Nanobody variants against a bacterial DUF861 domain-containing protein

Target sequence: MTNLLPHPAPCTATIDAFRPKATSITGNDQTEASVSLWEDADDSASTGIWECTPGRFTTFRENSTETCFILAGRVTLHSDNGEKHTFAAGDMFTLPMGWRGSWEVHETVRKVYFIAKGNSAA

Starting nanobody: EVKLVESGGGLVQPGGSLRLSCAASGFTFTNFLMGWYRQTPGKQRDLVADIYSYGYANYGDSVKGRFTISRDNTKNTVYLQMNSLKPEDTAVYYCAAIHVNRPHLEYWGQGTQVTVSS

Predicted complex (target, then binder):
């Protein structure tokens, strides 16, 4: 039997157990924490809430697409192709499979994310 | 059961070389960013190098040009070739696996000691 999974109040949900952001390139005290709200079998898709403190870290969407809805904070996404975009609370964006770049976190950012494995079919 | 087993650490003189290996099991290796981190007593762990499934790699500034990370996806193994070693490279070196799609999922090895002394 498959049931609806409610995820109430993501803006104020408690997140703890902050750890150093492993992919941080600023060499400072940048930390992150997350709570997984749902995961599909075989790592095909997931959704959750994530926070990260100021700093800059690298990301490569090697085999997945990530859609983010920003609940709080301010962050600039730097694409390796030279584009950059700044997002704050209320903004939403998608990092398609193959995207490479870095996240420059200006104010502690909280997001809801949805990550789904992609394929390379056109 | 997830396992990350480091090997190849040891004592080496300045200017020498070492090659670290990390054998991984218990997870789908290609779903993970693999990396090497190091820690000296009283300091935070520092990124040494990491490498994505198809070979895209990043390096810490202090090791660029001297260290090379690589991975063999058929052997579920990640390597760190360390050349031109300096006393400041002395640390415990940890292998880490970071899930590329699940932000909370990280695995860490037990560490291997590298000592560079004159």
């Amino acid at each position: 039997m498959t049931n609806l999974l409610p995820h109430p109040a993501p803006c104020t949900a408690t997140i703890d157990a902050f750890r150093p952001k492993a992919t941080s390139i600023t060499g400072n005290d940048q930390t992150e924490a997350s709570v997984s709200l749902w995961e599909d079998a075989d790592d095909s898709a997931s959704t959750g809430i994530w926070e990260c403190t100021p700093g800059r870290f690298t990301t490569f969407r090697e085999n997945s697409t990530e859609t983010c809805f920003i609940l709080a904070g301010r962050v600039t996404l730097h694409s390796d192709n030279g584009e950059k975009h700044t997002f704050a609370a209320g903004d939403m964006f998608t990092l398609p499979m193959g995207w490479r770049g870095s996240w420059e976190v200006h104010e502690t950012v909280r997001k809801v994310y949805f990550i789904a494995k992609g394929n390379s079919a056109a | 059961e997830v396992k990350l087993v480091e090997s190849g650490g040891g004592l080496v003189q300045p200017g020498g070389s070492l090659r670290l290996s990390c054998a991984a099991s218990g997870f789908t290796f290609t779903n993970f960013l693999m990396g090497w981190y190091r820690q000296t007593p009283g300091k935070q762990r520092d990124l040494v190098a990491d490498i994505y499934s198809y070979g895209y790699a990043n390096y810490g500034d202090s090791v660029k040009g001297r260290f090379t990370i690589s991975r063999d996806n058929t052997k579920n193994t990640v390597y760190l070739q360390m050349n031109s070693l300096k006393p400041e490279d002395t640390a415990v070196y940890y292998c880490a696996a970071i899930h590329v799609n699940r932000p909370h999922l990280e695995y860490w090895g037990q560490g291997t000691q590298v000592t560079v002394s004159s």

The site spans strands and loops of the target, mixing acidic residues (E32, E39, D43, E62), basic ones (R19, R61, K117) and nonpolar or aromatic ones (A22, F60, Y113, I115). Both chains are numbered sequentially, with no antibody numbering scheme. However plausible they seem, all structures and binding effects here are computed, not measured. Each candidate is made from and compared with the parent sequence, the best design up to that point.

1. Q: In the nanobody's CDR2, Y52 lies against target F60 and hydrogen-bonds to its backbone, while the S53 backbone bonds to target E62. What do Y52V and S53Y do together? A: Predicted binding is greatly reduced, and no reliable pose emerges. Valine may be too short to replace the tyrosine, or the new ring at 53 may crowd the interface.

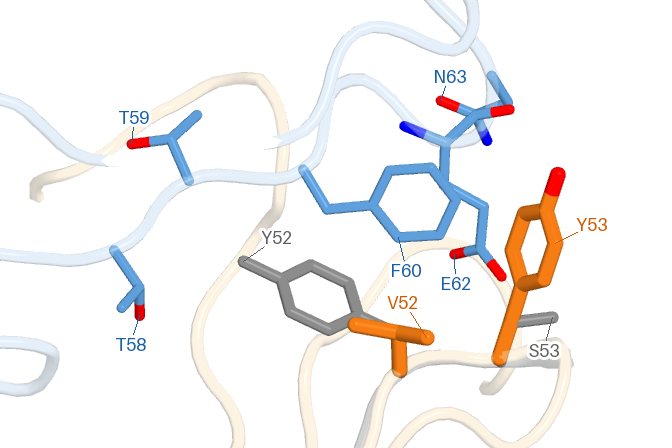
Y52V and S53Y overlaid on the parent's pose near target F60 and E62, with old side chains gray, new ones orange and target residues blue. Only one of the repeated predictions is pictured each time, with dashes for its possible hydrogen bonds; the description keeps to bonds found in a majority of the models.

2. Q: Nanobody N31 hydrogen-bonds to target K117. In CDR3, N101 bonds to target R61, N63 and S64, touches I115, and uses its backbone to bond to S46. How do N31R and N101E fare? A: They sharply reduce predicted binding, leaving the nanobody's placement uncertain. Arginine could be repelled by target K117, and glutamate could be too long for its niche.

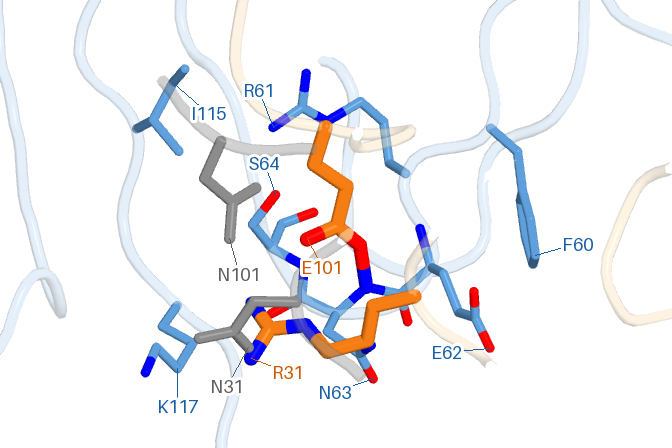
N31R and N101E with target R61, N63, S64, I115 and K117.

3. Q: What if N101Q alone alters that same network around target R61, N63 and S64? A: Predicted binding is greatly reduced, with no dependable model of the complex. Glutamine keeps the amide but adds a methylene, which suggests that side-chain length matters here.

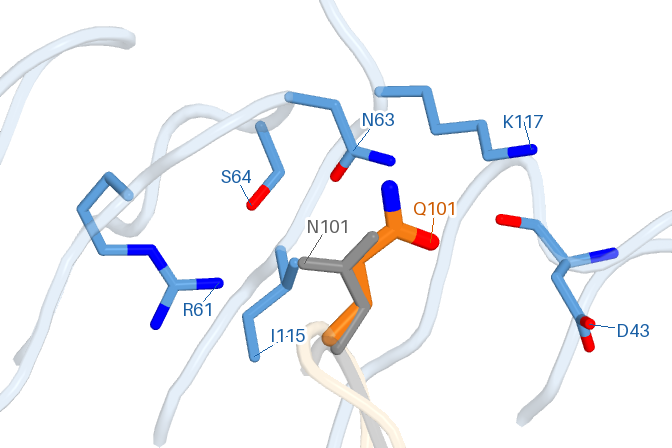
N101Q overlaid on the parent's pose near target R61, N63 and S64.

4. Q: Nanobody Y52 and Y56 both rest on target F60, with Y52 bonding to its backbone and Y56 also reaching target R100. What follows from Y52H and Y56F? A: A large reduction in predicted binding follows, and the pose is unresolved. Both positions remain aromatic, so a tyrosine's reach or hydroxyl probably matters for at least one.

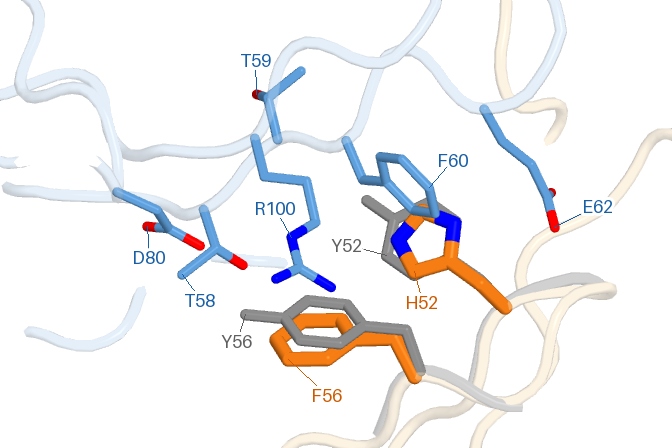
Y52H and Y56F overlaid on the parent's pose near target F60 and R100.

5. Q: H104 in CDR3 hydrogen-bonds to target E39. What is the effect of H104V? A: Predicted binding is greatly improved. Valine gives up that bond and nestles against target R19, E32 and A33. A compact nonpolar group likely suits the alanine and the carbon stems of the charged residues, outweighing the lost bond. H104V enters the parent sequence.

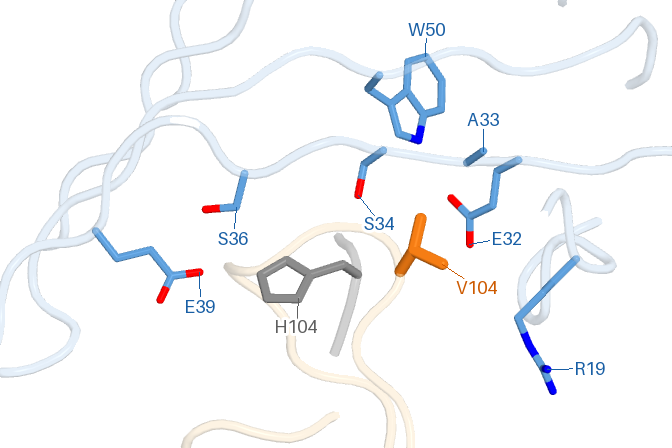
H104V with target R19, E32, A33 and E39.

6. Q: Nanobody N58 grazes target T58, and the V100 backbone hydrogen-bonds to target R61. What do N58Q and V100T do? A: They improve predicted binding, and both are carried forward. The contacts stay essentially the same, so they neither explain the gain nor show which mutation supplies it.

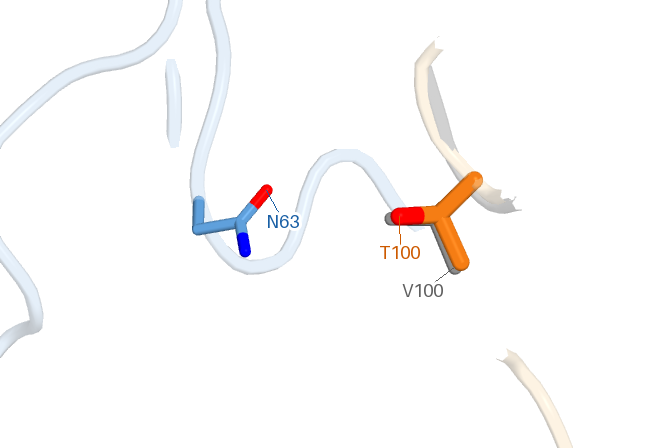
V100T beside target N63.

7. Q: Nanobody S53 now hydrogen-bonds to target E62 through both backbone and side chain. P103 in CDR3 sits against target Y113 and I115, its backbone bonding to S34. What about S53N with P103N? A: Predicted binding is strongly reduced, and no convincing pose is found. Replacing proline may loosen the loop and cost nonpolar contact, while asparagine may fit poorly where serine was.

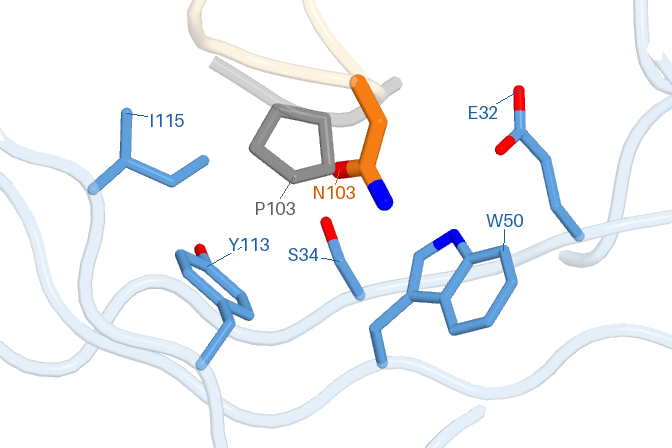
P103N overlaid on the parent's pose near target S34, Y113 and I115.

8. Q: Nanobody Q58 brushes target T58, and nanobody E106 lies near the similarly charged target E32. How do Q58N and E106Q fare? A: The pair reduces predicted binding. Q106 leans on target R19, and N58 has no lasting contact. Any relief from charge repulsion seems outweighed, perhaps by the shorter side chain at 58 or by lost attraction to the positive R19.

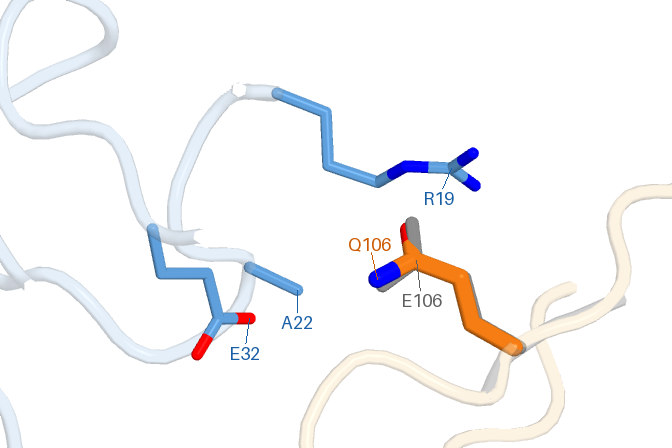
E106Q with target R19, A22 and E32.

9. Q: Nanobody Y54 rests on target E62 and bonds to it through the backbone. Nanobody N101 bonds to target R61, N63 and S64 and touches I115. What comes of Y54G and N101D? A: Predicted binding is improved. G54 keeps the backbone bond without a ring. D101 forms a salt bridge with target R61 and retains the S64 and I115 contacts, though not the N63 bond. Adding charge at asparagine's length plausibly helps, but glycine may contribute too. Both join the parent sequence.

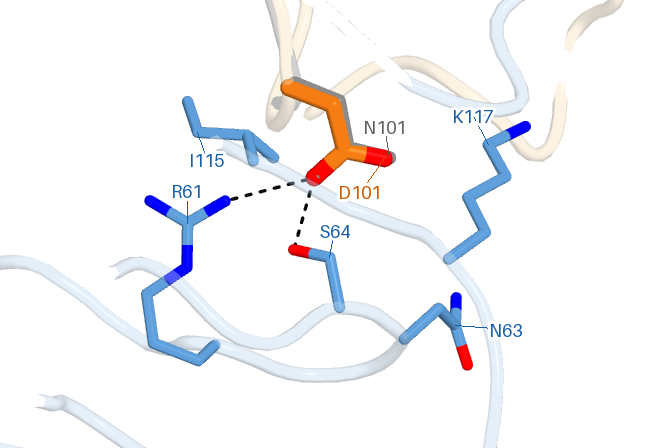
N101D with target R61, N63, S64 and I115.

10. Q: Nanobody P103 now lies against target W50 and Y113, with its backbone bonded to S34. What does P103I do? A: It reduces predicted binding. Isoleucine touches target S34, W50, Y113 and I115, but the backbone bond disappears. Nanobody N31 also loses target K117, and nanobody D101 loses target I115. Proline's rigidity may therefore help position the wider interface.

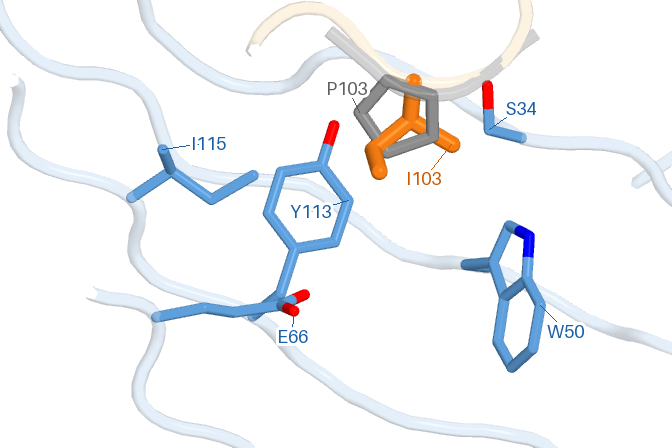
P103I with target S34, W50, Y113 and I115.

11. Q: Nanobody Y52 bonds to the target F60 backbone and contacts F60 and E62, while the nanobody's T100 backbone bonds to target R61. What happens with Y52H and T100N? A: Predicted binding is reduced. N100 preserves its backbone bond, whereas H52 only touches target F60. The lost tyrosine contacts are the likelier cause, although the mutations are not separated.

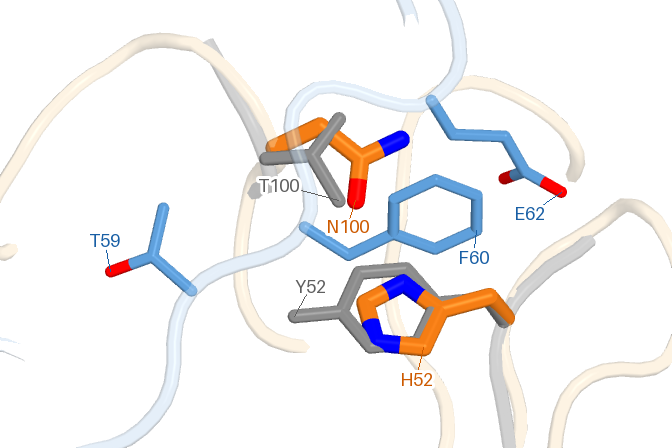
Y52H and T100N with target T59, F60 and E62.

12. Q: N31 in CDR1 hydrogen-bonds to target D43 and K117. How does N31K compare? A: Predicted binding is essentially unchanged. Lysine lies against target D43, forms a salt bridge with it and bonds to the D42 backbone, but the K117 bond is gone. The trade appears roughly even, and the parent sequence keeps N31.

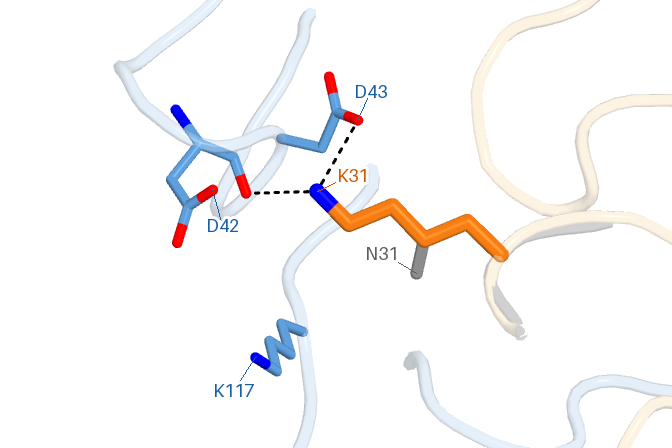
N31K with target D42, D43 and K117.

13. Q: T30 in CDR1 has no persistent target contact, and the nanobody's T100 backbone bonds to target R61. What results from T30L and T100M? A: They leave predicted binding about unchanged, and neither is kept. L30 still has no stable partner, and M100 only skims target R61, E62 and N63, without the backbone bond. Both positions seem tolerant, perhaps because their side chains engage the target so little.

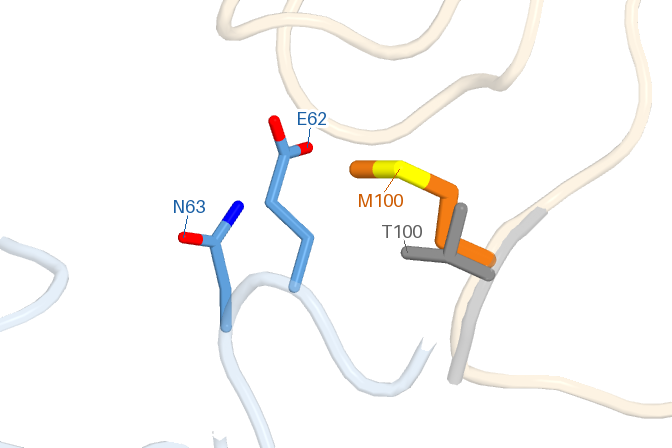
T100M beside target E62 and N63.

14. Q: With nanobody Y52 touching target F60 and E62 and bonding to the F60 backbone, what does Y52R do alone? A: Predicted binding is greatly reduced. Arginine still meets F60 but loses the hydrogen bond and forms no salt bridge with E62. A new bond from framework Q44 to target N28 does not compensate. This spot apparently prefers tyrosine's rigid ring and hydroxyl to a flexible positive side chain.

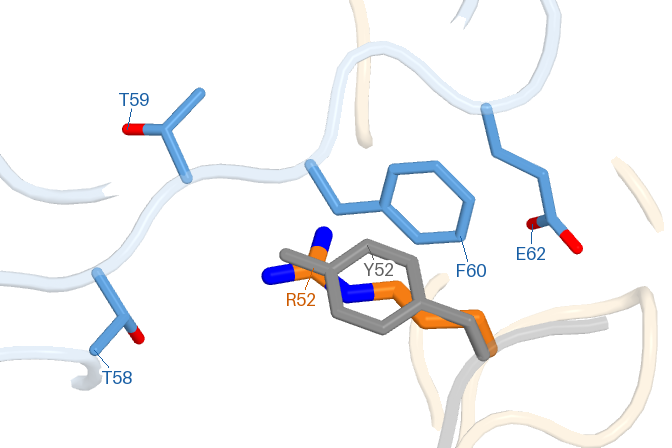
Y52R with target F60 and E62.

15. Q: Nanobody Y56 rests on target F60 and R100. Nanobody D101 pairs with target R61, bonds to S64 and touches I115. What do Y56Q and D101L bring? A: The result is reduced predicted binding. Q56 keeps both neighbors and adds a hydrogen bond to target R100. L101 contacts target S64, I115 and K117 and bonds to S46 through its backbone. Losing aspartate's salt bridge and hydrogen bond is a likely cost, though the missing ring at 56 may also matter.

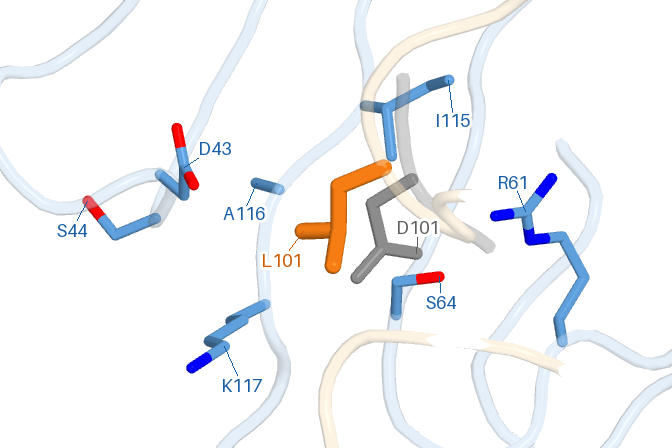
D101L with target R61, S64, I115 and K117.

16. Q: R102 in CDR3 forms salt bridges with target E39 and D43, while nanobody Y52 engages target F60 and E62. How do Y52A and R102Y fare? A: Predicted binding is sharply reduced. A52 merely touches target F60, and Y102 bonds to target D43 and rests on S46 without either salt bridge. Nanobody N31, Y56 and T100 also lose their contacts with target K117, F60 and R61, respectively. Either mutation, or both, may unsettle the whole interface.

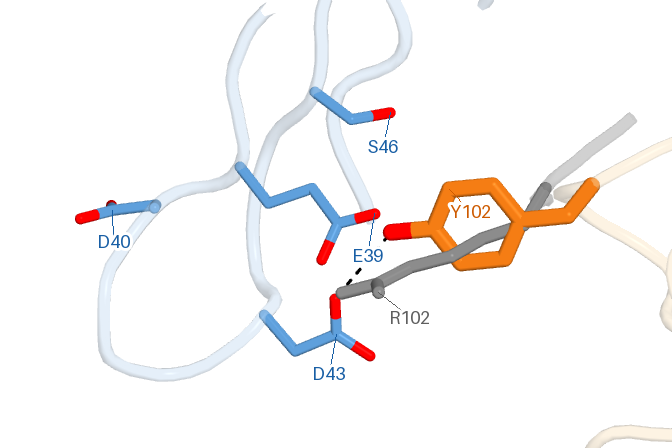
R102Y with target E39, D43 and S46.

The best design overall is candidate 9, which carries Y54G, N58Q, V100T, N101D and H104V. Its predicted binding is greatly improved over the start, and its interface is modelled with confidence.

Final nanobody: EVKLVESGGGLVQPGGSLRLSCAASGFTFTNFLMGWYRQTPGKQRDLVADIYSGGYAQYGDSVKGRFTISRDNTKNTVYLQMNSLKPEDTAVYYCAAIHTDRPVLEYWGQGTQVTVSS

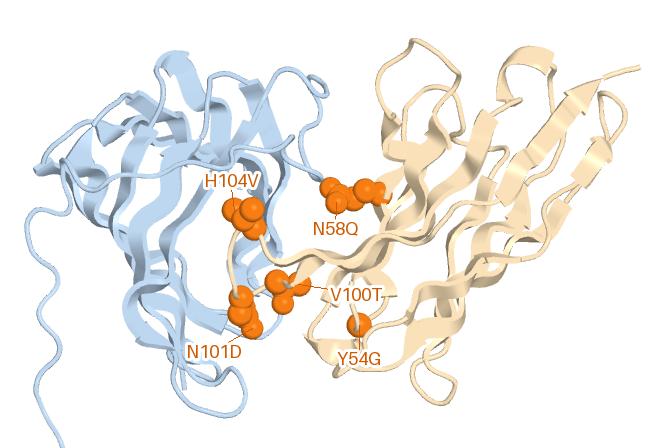
The final complex, with the target pale blue, the nanobody pale orange and side chains that differ from the start as orange spheres.

Against this target, the predictions favor a CDR3 that combines matched charges with compact nonpolar contacts. The clearest gain comes from valine at 104, against target R19, E32 and A33. Proline is preferred at 103, beside target W50 and Y113, and a short polar side chain at 101, where aspartate pairs with target R61. In the final model, nanobody R102 bridges to target E39 and D43, and nanobody E106 to target R19, though neither is tested alone.

In CDR2, the predictions favor tyrosine at 52 against target F60, since every candidate replacing it fares worse. Serine at 53 and tyrosine at 56 also look worth keeping, on the weaker evidence of paired mutations. Nanobody G54, Q58 and T100 likewise succeed only as members of pairs, while positions 30, 31 and 100 allow some variety. The changes to avoid are lengthening residue 101, replacing the proline at 103 and giving up the tyrosine at 52.